# Sequence variants of a minibinder against a DUF3572 domain-containing protein

The target is a DUF3572 domain-containing protein: MQQETAETIALQALGWLAAQDELLPVFLGATGASEQDVRMRATEPEFLGAVLDFLMMDDAWVVGFCDAQGLKYETPMMARAALPGGAQMSWT

The starting minibinder: SLKERRIQRVLEEILELAKREVKEYKESGGEISSEEFAEELADEIVEILEENPEVLEDLRFYEYVYKIIQLLEEGGVSDRAILKLMKRVLKAQ

Folding the sequences together gives this model.
């Protein structure tokens, strides 16, 4: 998956989270980001990777997002791998 | 409130603008590229946002980002062009 496609998927996920009344505030709390940070950073590949990491914390959110977009359920994981830190976060 | 309703009206105007422009883009049969279309649409949306900056401070804006991206994809606009448009829109000051 190309990074530009992954960035678009992550932006869709951010918008989907915002459409779920309570999920965007939870994302902000989990990442330490402010509402202003969302606006300033929504175009940063690293921030978009964090959006997908948050989405993938709950299978129901992944299913809900993918169903709304007509995506395969593996798509958020594939998009995450194409964004900064996705492949590098496999070390232990 | 009156302010909240005004923000909602601006968001709906942006969405209706995008719907109209995507329809014209689809009907053009590829007369302009996705990138040219996205640039022109971004110009119009940014102008509205500059006149109504309180919209960018409302989290409902991101619900409309989601709707706009869906509309553009259904209209056959490339992911590259969509991303470029959204980067301009989200950085509107």
């Amino acid at each position: 998956m190309q990074q530009e496609t992954a960035e678009t998927i992550a932006l869709q996920a951010l918008g989907w989270l915002a459409a779920q009344d309570e999920l965007l505030p939870v994302f902000l709390g989990a990442t330490g980001a402010s509402e202003q940070d969302v606006r300033m950073r929504a175009t940063e590949p690293e921030f978009l990777g964090a959006v997908l990491d948050f989405l993938m914390m709950d299978d129901a959110w992944v299913v809900g997002f993918c169903d709304a977009q007509g995506l395969k359920y593996e798509t958020p994981m594939m998009a995450r791998a194409a964004l900064p830190g996705g492949a590098q976060m496999s070390w232990t | 409130s009156l302010k909240e309703r005004r923000i909602q009206r601006v968001l709906e105007e942006i969405l209706e603008l995008a719907k109209r422009e995507v329809k014209e883009y689809k009907e053009s049969g590829g007369e302009i590229s996705s990138e040219e279309f996205a640039e022109e649409l971004a110009d119009e949306i940014v102008e509205i946002l500059e006149e109504n900056p309180e919209v960018l401070e409302d989290l409902r804006f991101y619900e409309y980002v989601y709707k706009i991206i869906q509309l553009l994809e259904e209209g056959g606009v490339s992911d590259r062009a969509i991303l470029k448009l959204m980067k301009r829109v989200l950085k509107a000051q």

All structures and binding effects here come from computation, not measurement.

1. The starting sequence is the initial working design, and the first mutation is D79K. Binder D79, on helix 5, only grazes target T5 and T8. The variant is predicted to be about as good a binder as the working design. The lysine brushes target T8 and Q12, and such light contact may be why reversing the charge matters little. D79 stays.

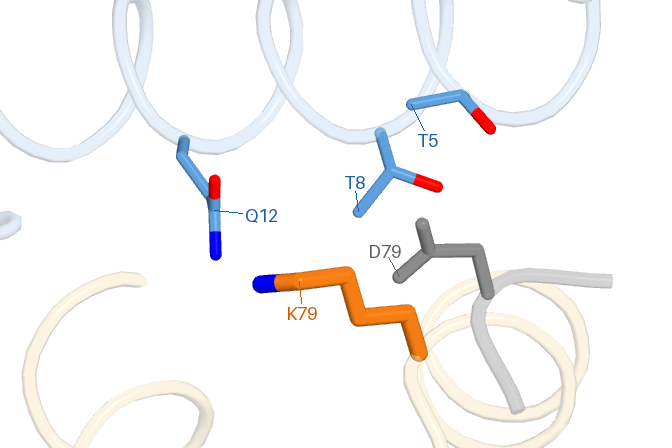
D79K beside target T5, T8 and Q12, with the old side chain gray, the new one orange and target residues blue. Throughout, dashed lines are the polar contacts of just the one model drawn; a bond that most other predictions lack is treated as absent in the text.

2. E44M comes with E63A. Binder E44, on helix 2, has no lasting target contact, while E63, on helix 4, lies against target A18 and A19. The variant is expected to bind about equally well. M44 also makes no steady contact, and A63 keeps only A19. Elsewhere, binder D79 gains a hydrogen bond to target T5, and binder K87 loses its salt bridge to target E7. Neither replaced glutamate seems essential, and neither mutation is kept.

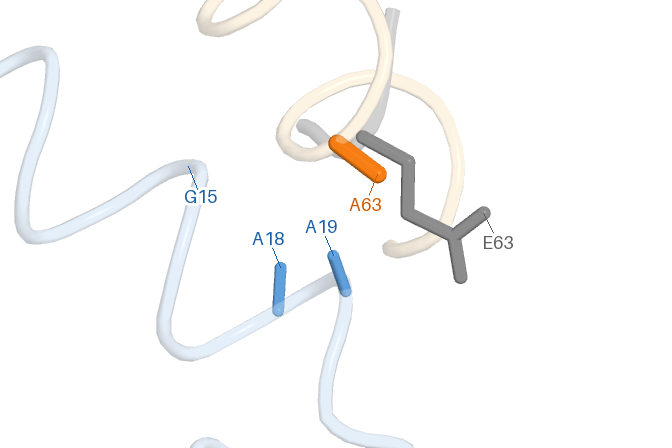
E63A with target G15, A18 and A19.

3. L83A and L90S shorten two leucines on helix 5. Binder L83 rests on target E4 and E7, and L90 on target T43. The modelled interaction is weakened. The variant cannot be placed reliably on the target, so its contacts are unknown. Lost nonpolar packing is a plausible cause, though either mutation could be responsible. Both leucines stay.

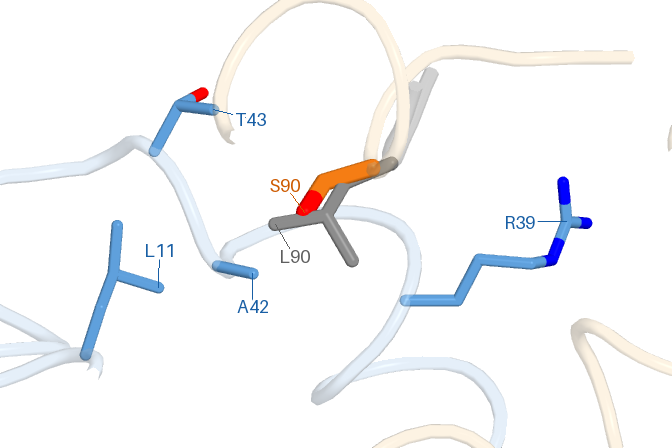
L90S with target L11, R39, A42 and T43.

4. D79L and L90D swap residue types along helix 5, where binder D79 skims target T5 and T8 and L90 meets target T43. Judged against the working design, the predicted hold is far looser. No dependable pose emerges, and the pair is dropped. Since position 79 tolerates lysine, suspicion falls on L90D, which puts a short, charged side chain at a packing site, but it is not tested alone.

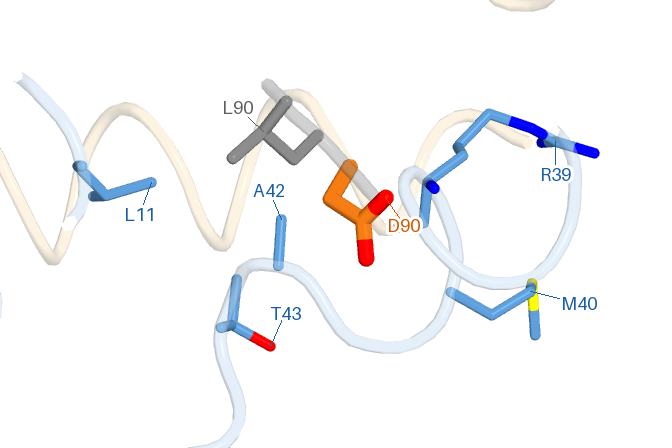
L90D, overlaid on the working design's pose, with target L11, R39, M40, A42 and T43.

5. E63D trims one methylene from the helix 4 glutamate that touches target A18 and A19. The prediction is essentially unaltered binding. D63 keeps A19 only, and binder D79 settles against target T5. Alanine at 63 behaves similarly, suggesting that reaching target A18 is worth little. E63 stays.

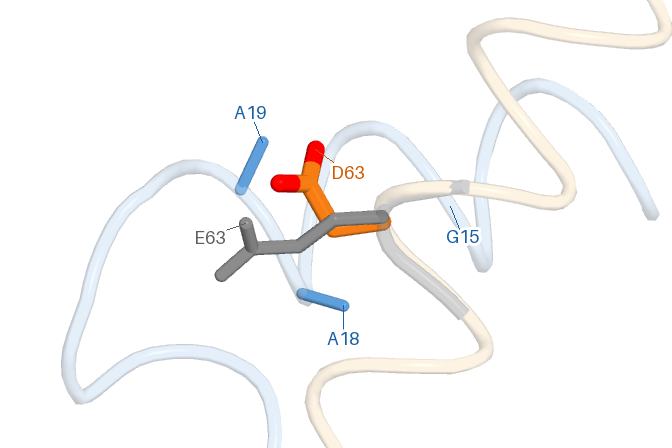
E63D with target G15, A18 and A19.

6. D79I is paired with A92I. Binder D79 lightly contacts target T5 and T8, and A92, in the loop after helix 5, just reaches target R39. The variant is computed to be on a par with the working design. I79 packs against both threonines, the I92 backbone hydrogen-bonds to target R39, and binder Y62 adds packing on that arginine. The extra contacts bring no evident benefit, and neither mutation is carried forward.

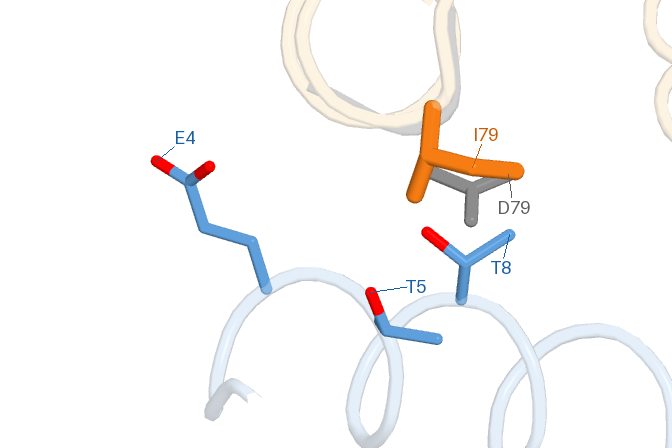
D79I with target E4, T5 and T8.

7. L83N and K87N put two amides on helix 5. Binder L83 contacts target E4 and E7, while K87 forms a salt bridge with target E7 and leans on T43. The variant is predicted to bind about equally well. N83 packs against target E4 and hydrogen-bonds to its backbone and to target T8, whereas N87 has no stable partner. The new bonds may offset what is lost, or the salt bridge may simply contribute little. The working design is unchanged.

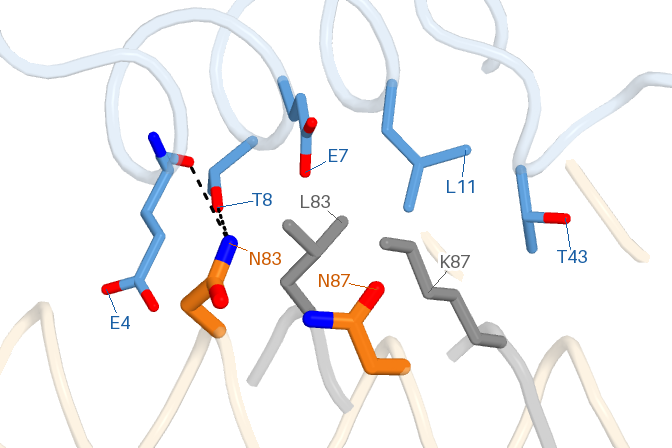
L83N and K87N with target E4, E7, T8, L11 and T43.

8. I69Q comes with R80Y. Binder I69, on helix 4, sits against target L11 and Q12, and R80, on helix 5, grazes target E4. The computed interaction is weakened, and both mutations are left behind. There is no trustworthy pose to inspect. A polar amide would probably suit target L11 less well than isoleucine does, but removing a positive charge near target E4 could also contribute.

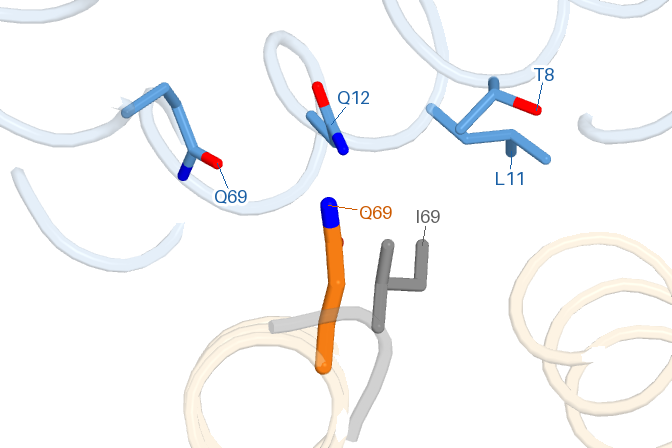
Binder mutation I69Q with target T8, L11, Q12 and Q69.

9. Y66K is combined with K91R. Binder Y66, on helix 4, covers target Q12, G15, W16 and Q69 and hydrogen-bonds to that last glutamine. Binder K91, on helix 5, rests on target T43. Against the working design, the predicted hold is far firmer. K66 keeps all the tyrosine's partners, presumably packing with its methylenes and bonding through its amine, and R91 now hydrogen-bonds to T43. Binder D79 gains hydrogen bonds to target T5 and T8, while the salt bridge from binder K87 to target E7 disappears. The added hydrogen bonding may explain the gain, though neither mutation can be credited alone. This becomes the working design.

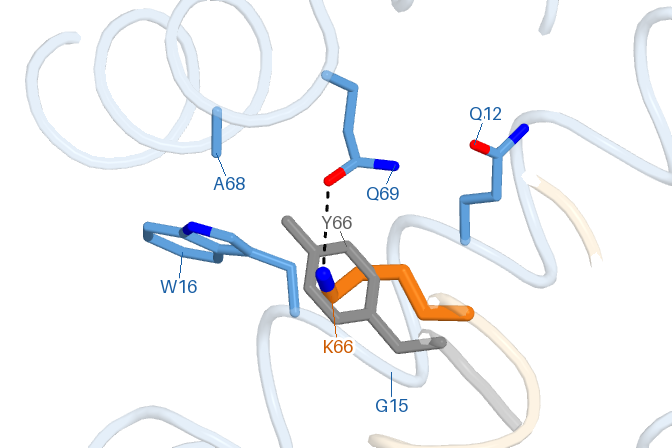
Y66K with target Q12, G15, W16, A68 and Q69.

10. I69Y and K87V alter helices 4 and 5. Binder I69 packs against target L11 and Q12, and K87 against target T43. The prediction is severely impaired binding, with no reliable pose. A tyrosine ring may be too bulky at 69, and beta-branched valine is a poorer helix former than lysine. Either could account for the result, and neither is kept.

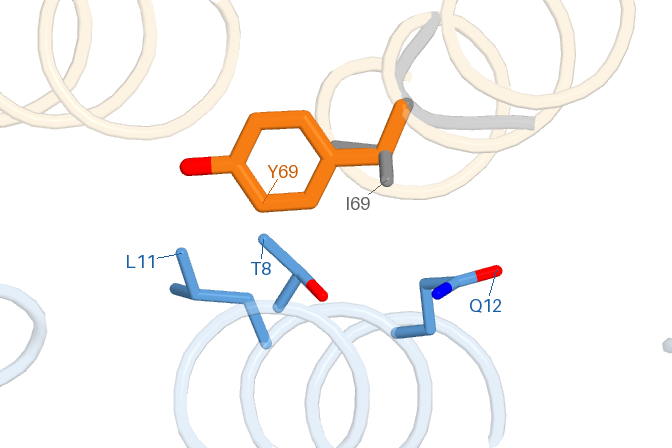
I69Y, overlaid on the working design's pose, with target T8, L11 and Q12.

11. E57D shortens a helix 3 glutamate that only just reaches target E35. The variant is expected to be about as good a binder as the working design. D57 has no persistent target contact, which suggests that the original touch between two acids adds little. E57 stays.

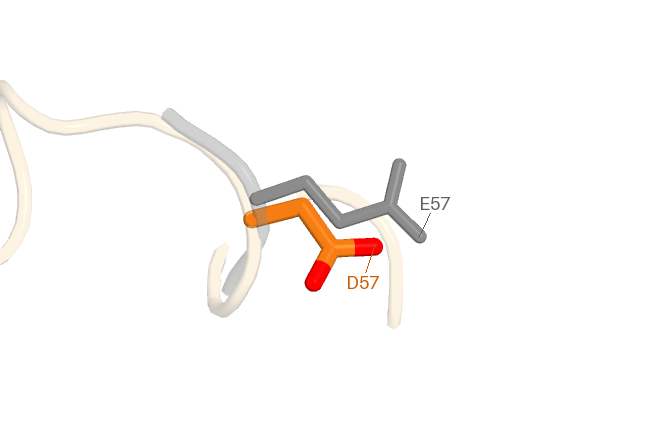
E57D, with no target residue close enough to draw.

12. K87T changes only the helix 5 lysine that leans on target T43. The variant is predicted to bind far worse. T87 hydrogen-bonds to T43, but binder R91 loses its own bond to that residue, and binder L59 and E63 lose contact with target E35 and A18, respectively. Threonine may compete with R91 or, being beta-branched like valine, disturb the helix. Asparagine is tolerated in variant 7, in a different sequence context, so the cause may be more specific than losing lysine. K87 stays.

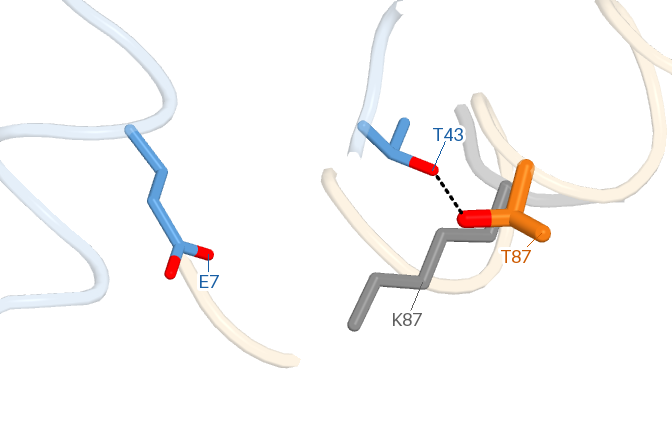
K87T with target E7 and T43.

13. E57Y puts an aromatic ring on helix 3, where the glutamate grazes target E35. The modelled interaction is greatly weakened. Y57 merely brushes target E35 and R39. Farther away, binder D79 loses its packing on target T5 and T8 and its bond to T8, although binder K87 regains the salt bridge to target E7. The ring may shift how the binder sits, but its own contacts do not explain so large a drop. It is not kept.

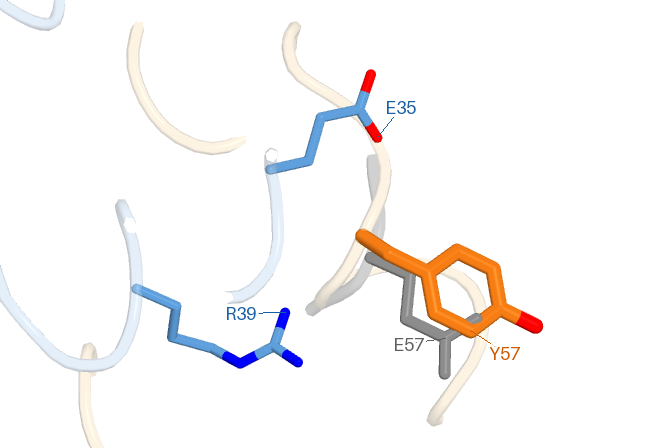
E57Y with target E35 and R39.

14. L59F and K66M both lie on helix 4. Binder L59 contacts target L24, P25 and E35, while K66 spans target Q12, G15, W16 and Q69 and hydrogen-bonds to the last. The predicted hold is neither firmer nor looser. F59 additionally reaches target L28, and M66 keeps the packing without the hydrogen bond. A long, flexible chain may be what matters at 66, unless the two mutations offset each other. The working design is unchanged.

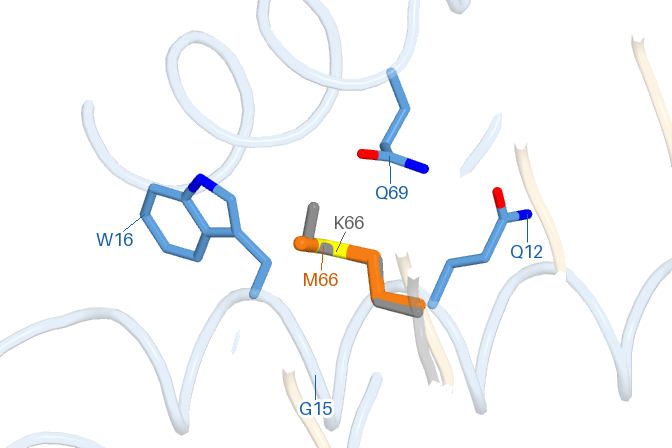
K66M with target Q12, G15, W16 and Q69.

15. L56Y is paired with R80E. Binder L56, on helix 3, lies against target R39, and R80, on helix 5, now packs against target E4. The computed result is sharply impaired binding, and no pose is certain enough to read contacts from. Glutamate at 80 could repel E4, and tyrosine at 56 could crowd R39. The effects cannot be separated, and both mutations are dropped.

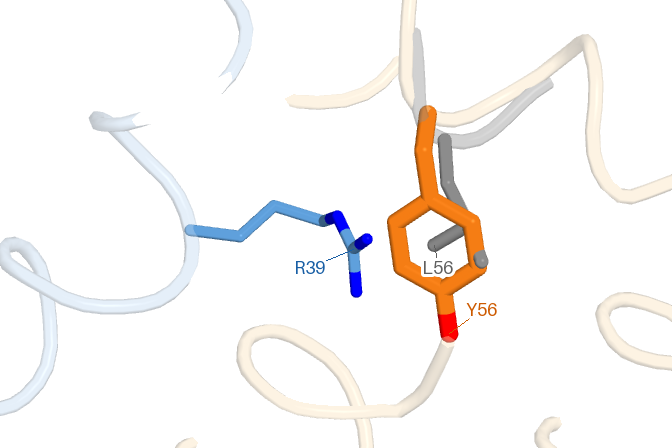
L56Y, overlaid on the working design's pose, with target R39.

16. E73K reverses a charge on helix 4, where the glutamate makes only glancing contact with target T8 and Q12. The variant is predicted to be a better binder than the working design. K73 hydrogen-bonds to T8 and packs against Q12, and that glutamine gains hydrogen bonds with binder Q70 and the backbone of binder K66. Lysine's longer reach and donor amine probably suit this polar patch. The mutation is kept.

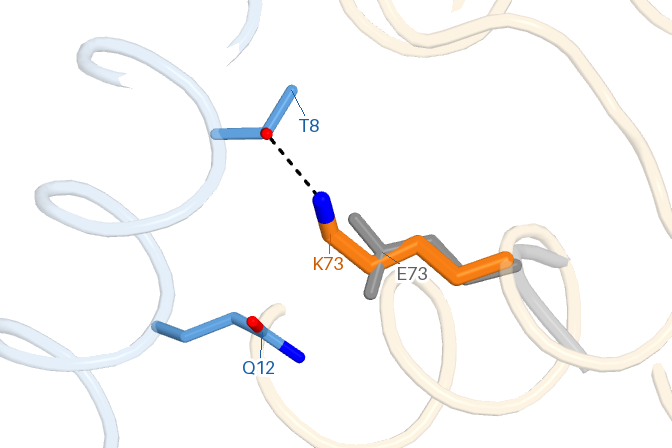
E73K with target T8 and Q12.

The best design overall is variant 16, which carries Y66K, E73K and K91R. Its interface is confidently modelled, and it is predicted to bind far better than the start.

Its sequence: SLKERRIQRVLEEILELAKREVKEYKESGGEISSEEFAEELADEIVEILEENPEVLEDLRFYEYVKKIIQLLKEGGVSDRAILKLMKRVLRAQ

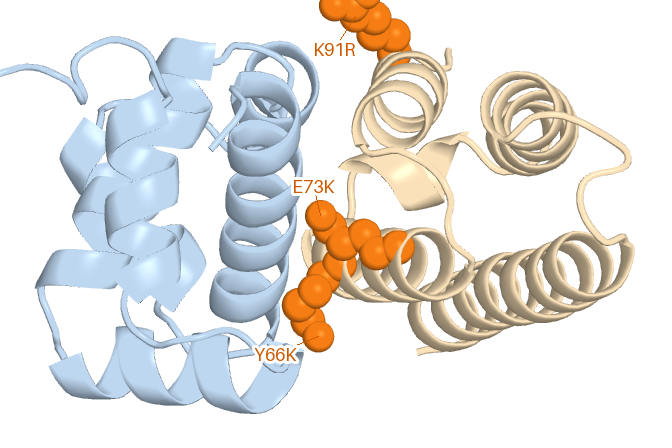
The final complex, with the target pale blue, the binder pale orange and side chains that differ from the start as orange spheres.

The predictions favor a binder that meets this target mainly through helices 4 and 5, combining nonpolar packing with hydrogen bonds. On helix 4, that means a hydrophobic residue at 59 against target L24, isoleucine at 69 against target L11, a long, flexible side chain such as lysine at 66 across target Q12, G15, W16 and Q69, and lysine at 73 reaching target T8 and Q12. Binder Y62, against target L14, V38 and R39, and binder Q70, bonded to target Q12 and Q69, also belong to this face, though neither is varied.

On helix 5, the favored set is K87, L90 and R91 around target T43, with the arginine supplying a hydrogen bond, plus R80 beside target E4. Helix 3 contributes L56 against target R39. Binder positions 63 and 79 appear more forgiving, 83 can take leucine or a hydrogen-bonding asparagine in the context tried, and a salt bridge to target E7 seems dispensable.

The clearest things to avoid, each predicted to be very costly alone, are threonine at binder position 87 and tyrosine at 57. On the weaker evidence of paired mutations, the predictions also disfavor serine or aspartate at 90, glutamine or tyrosine at 69, glutamate or tyrosine at 80, alanine at 83, valine at 87 and tyrosine at 56.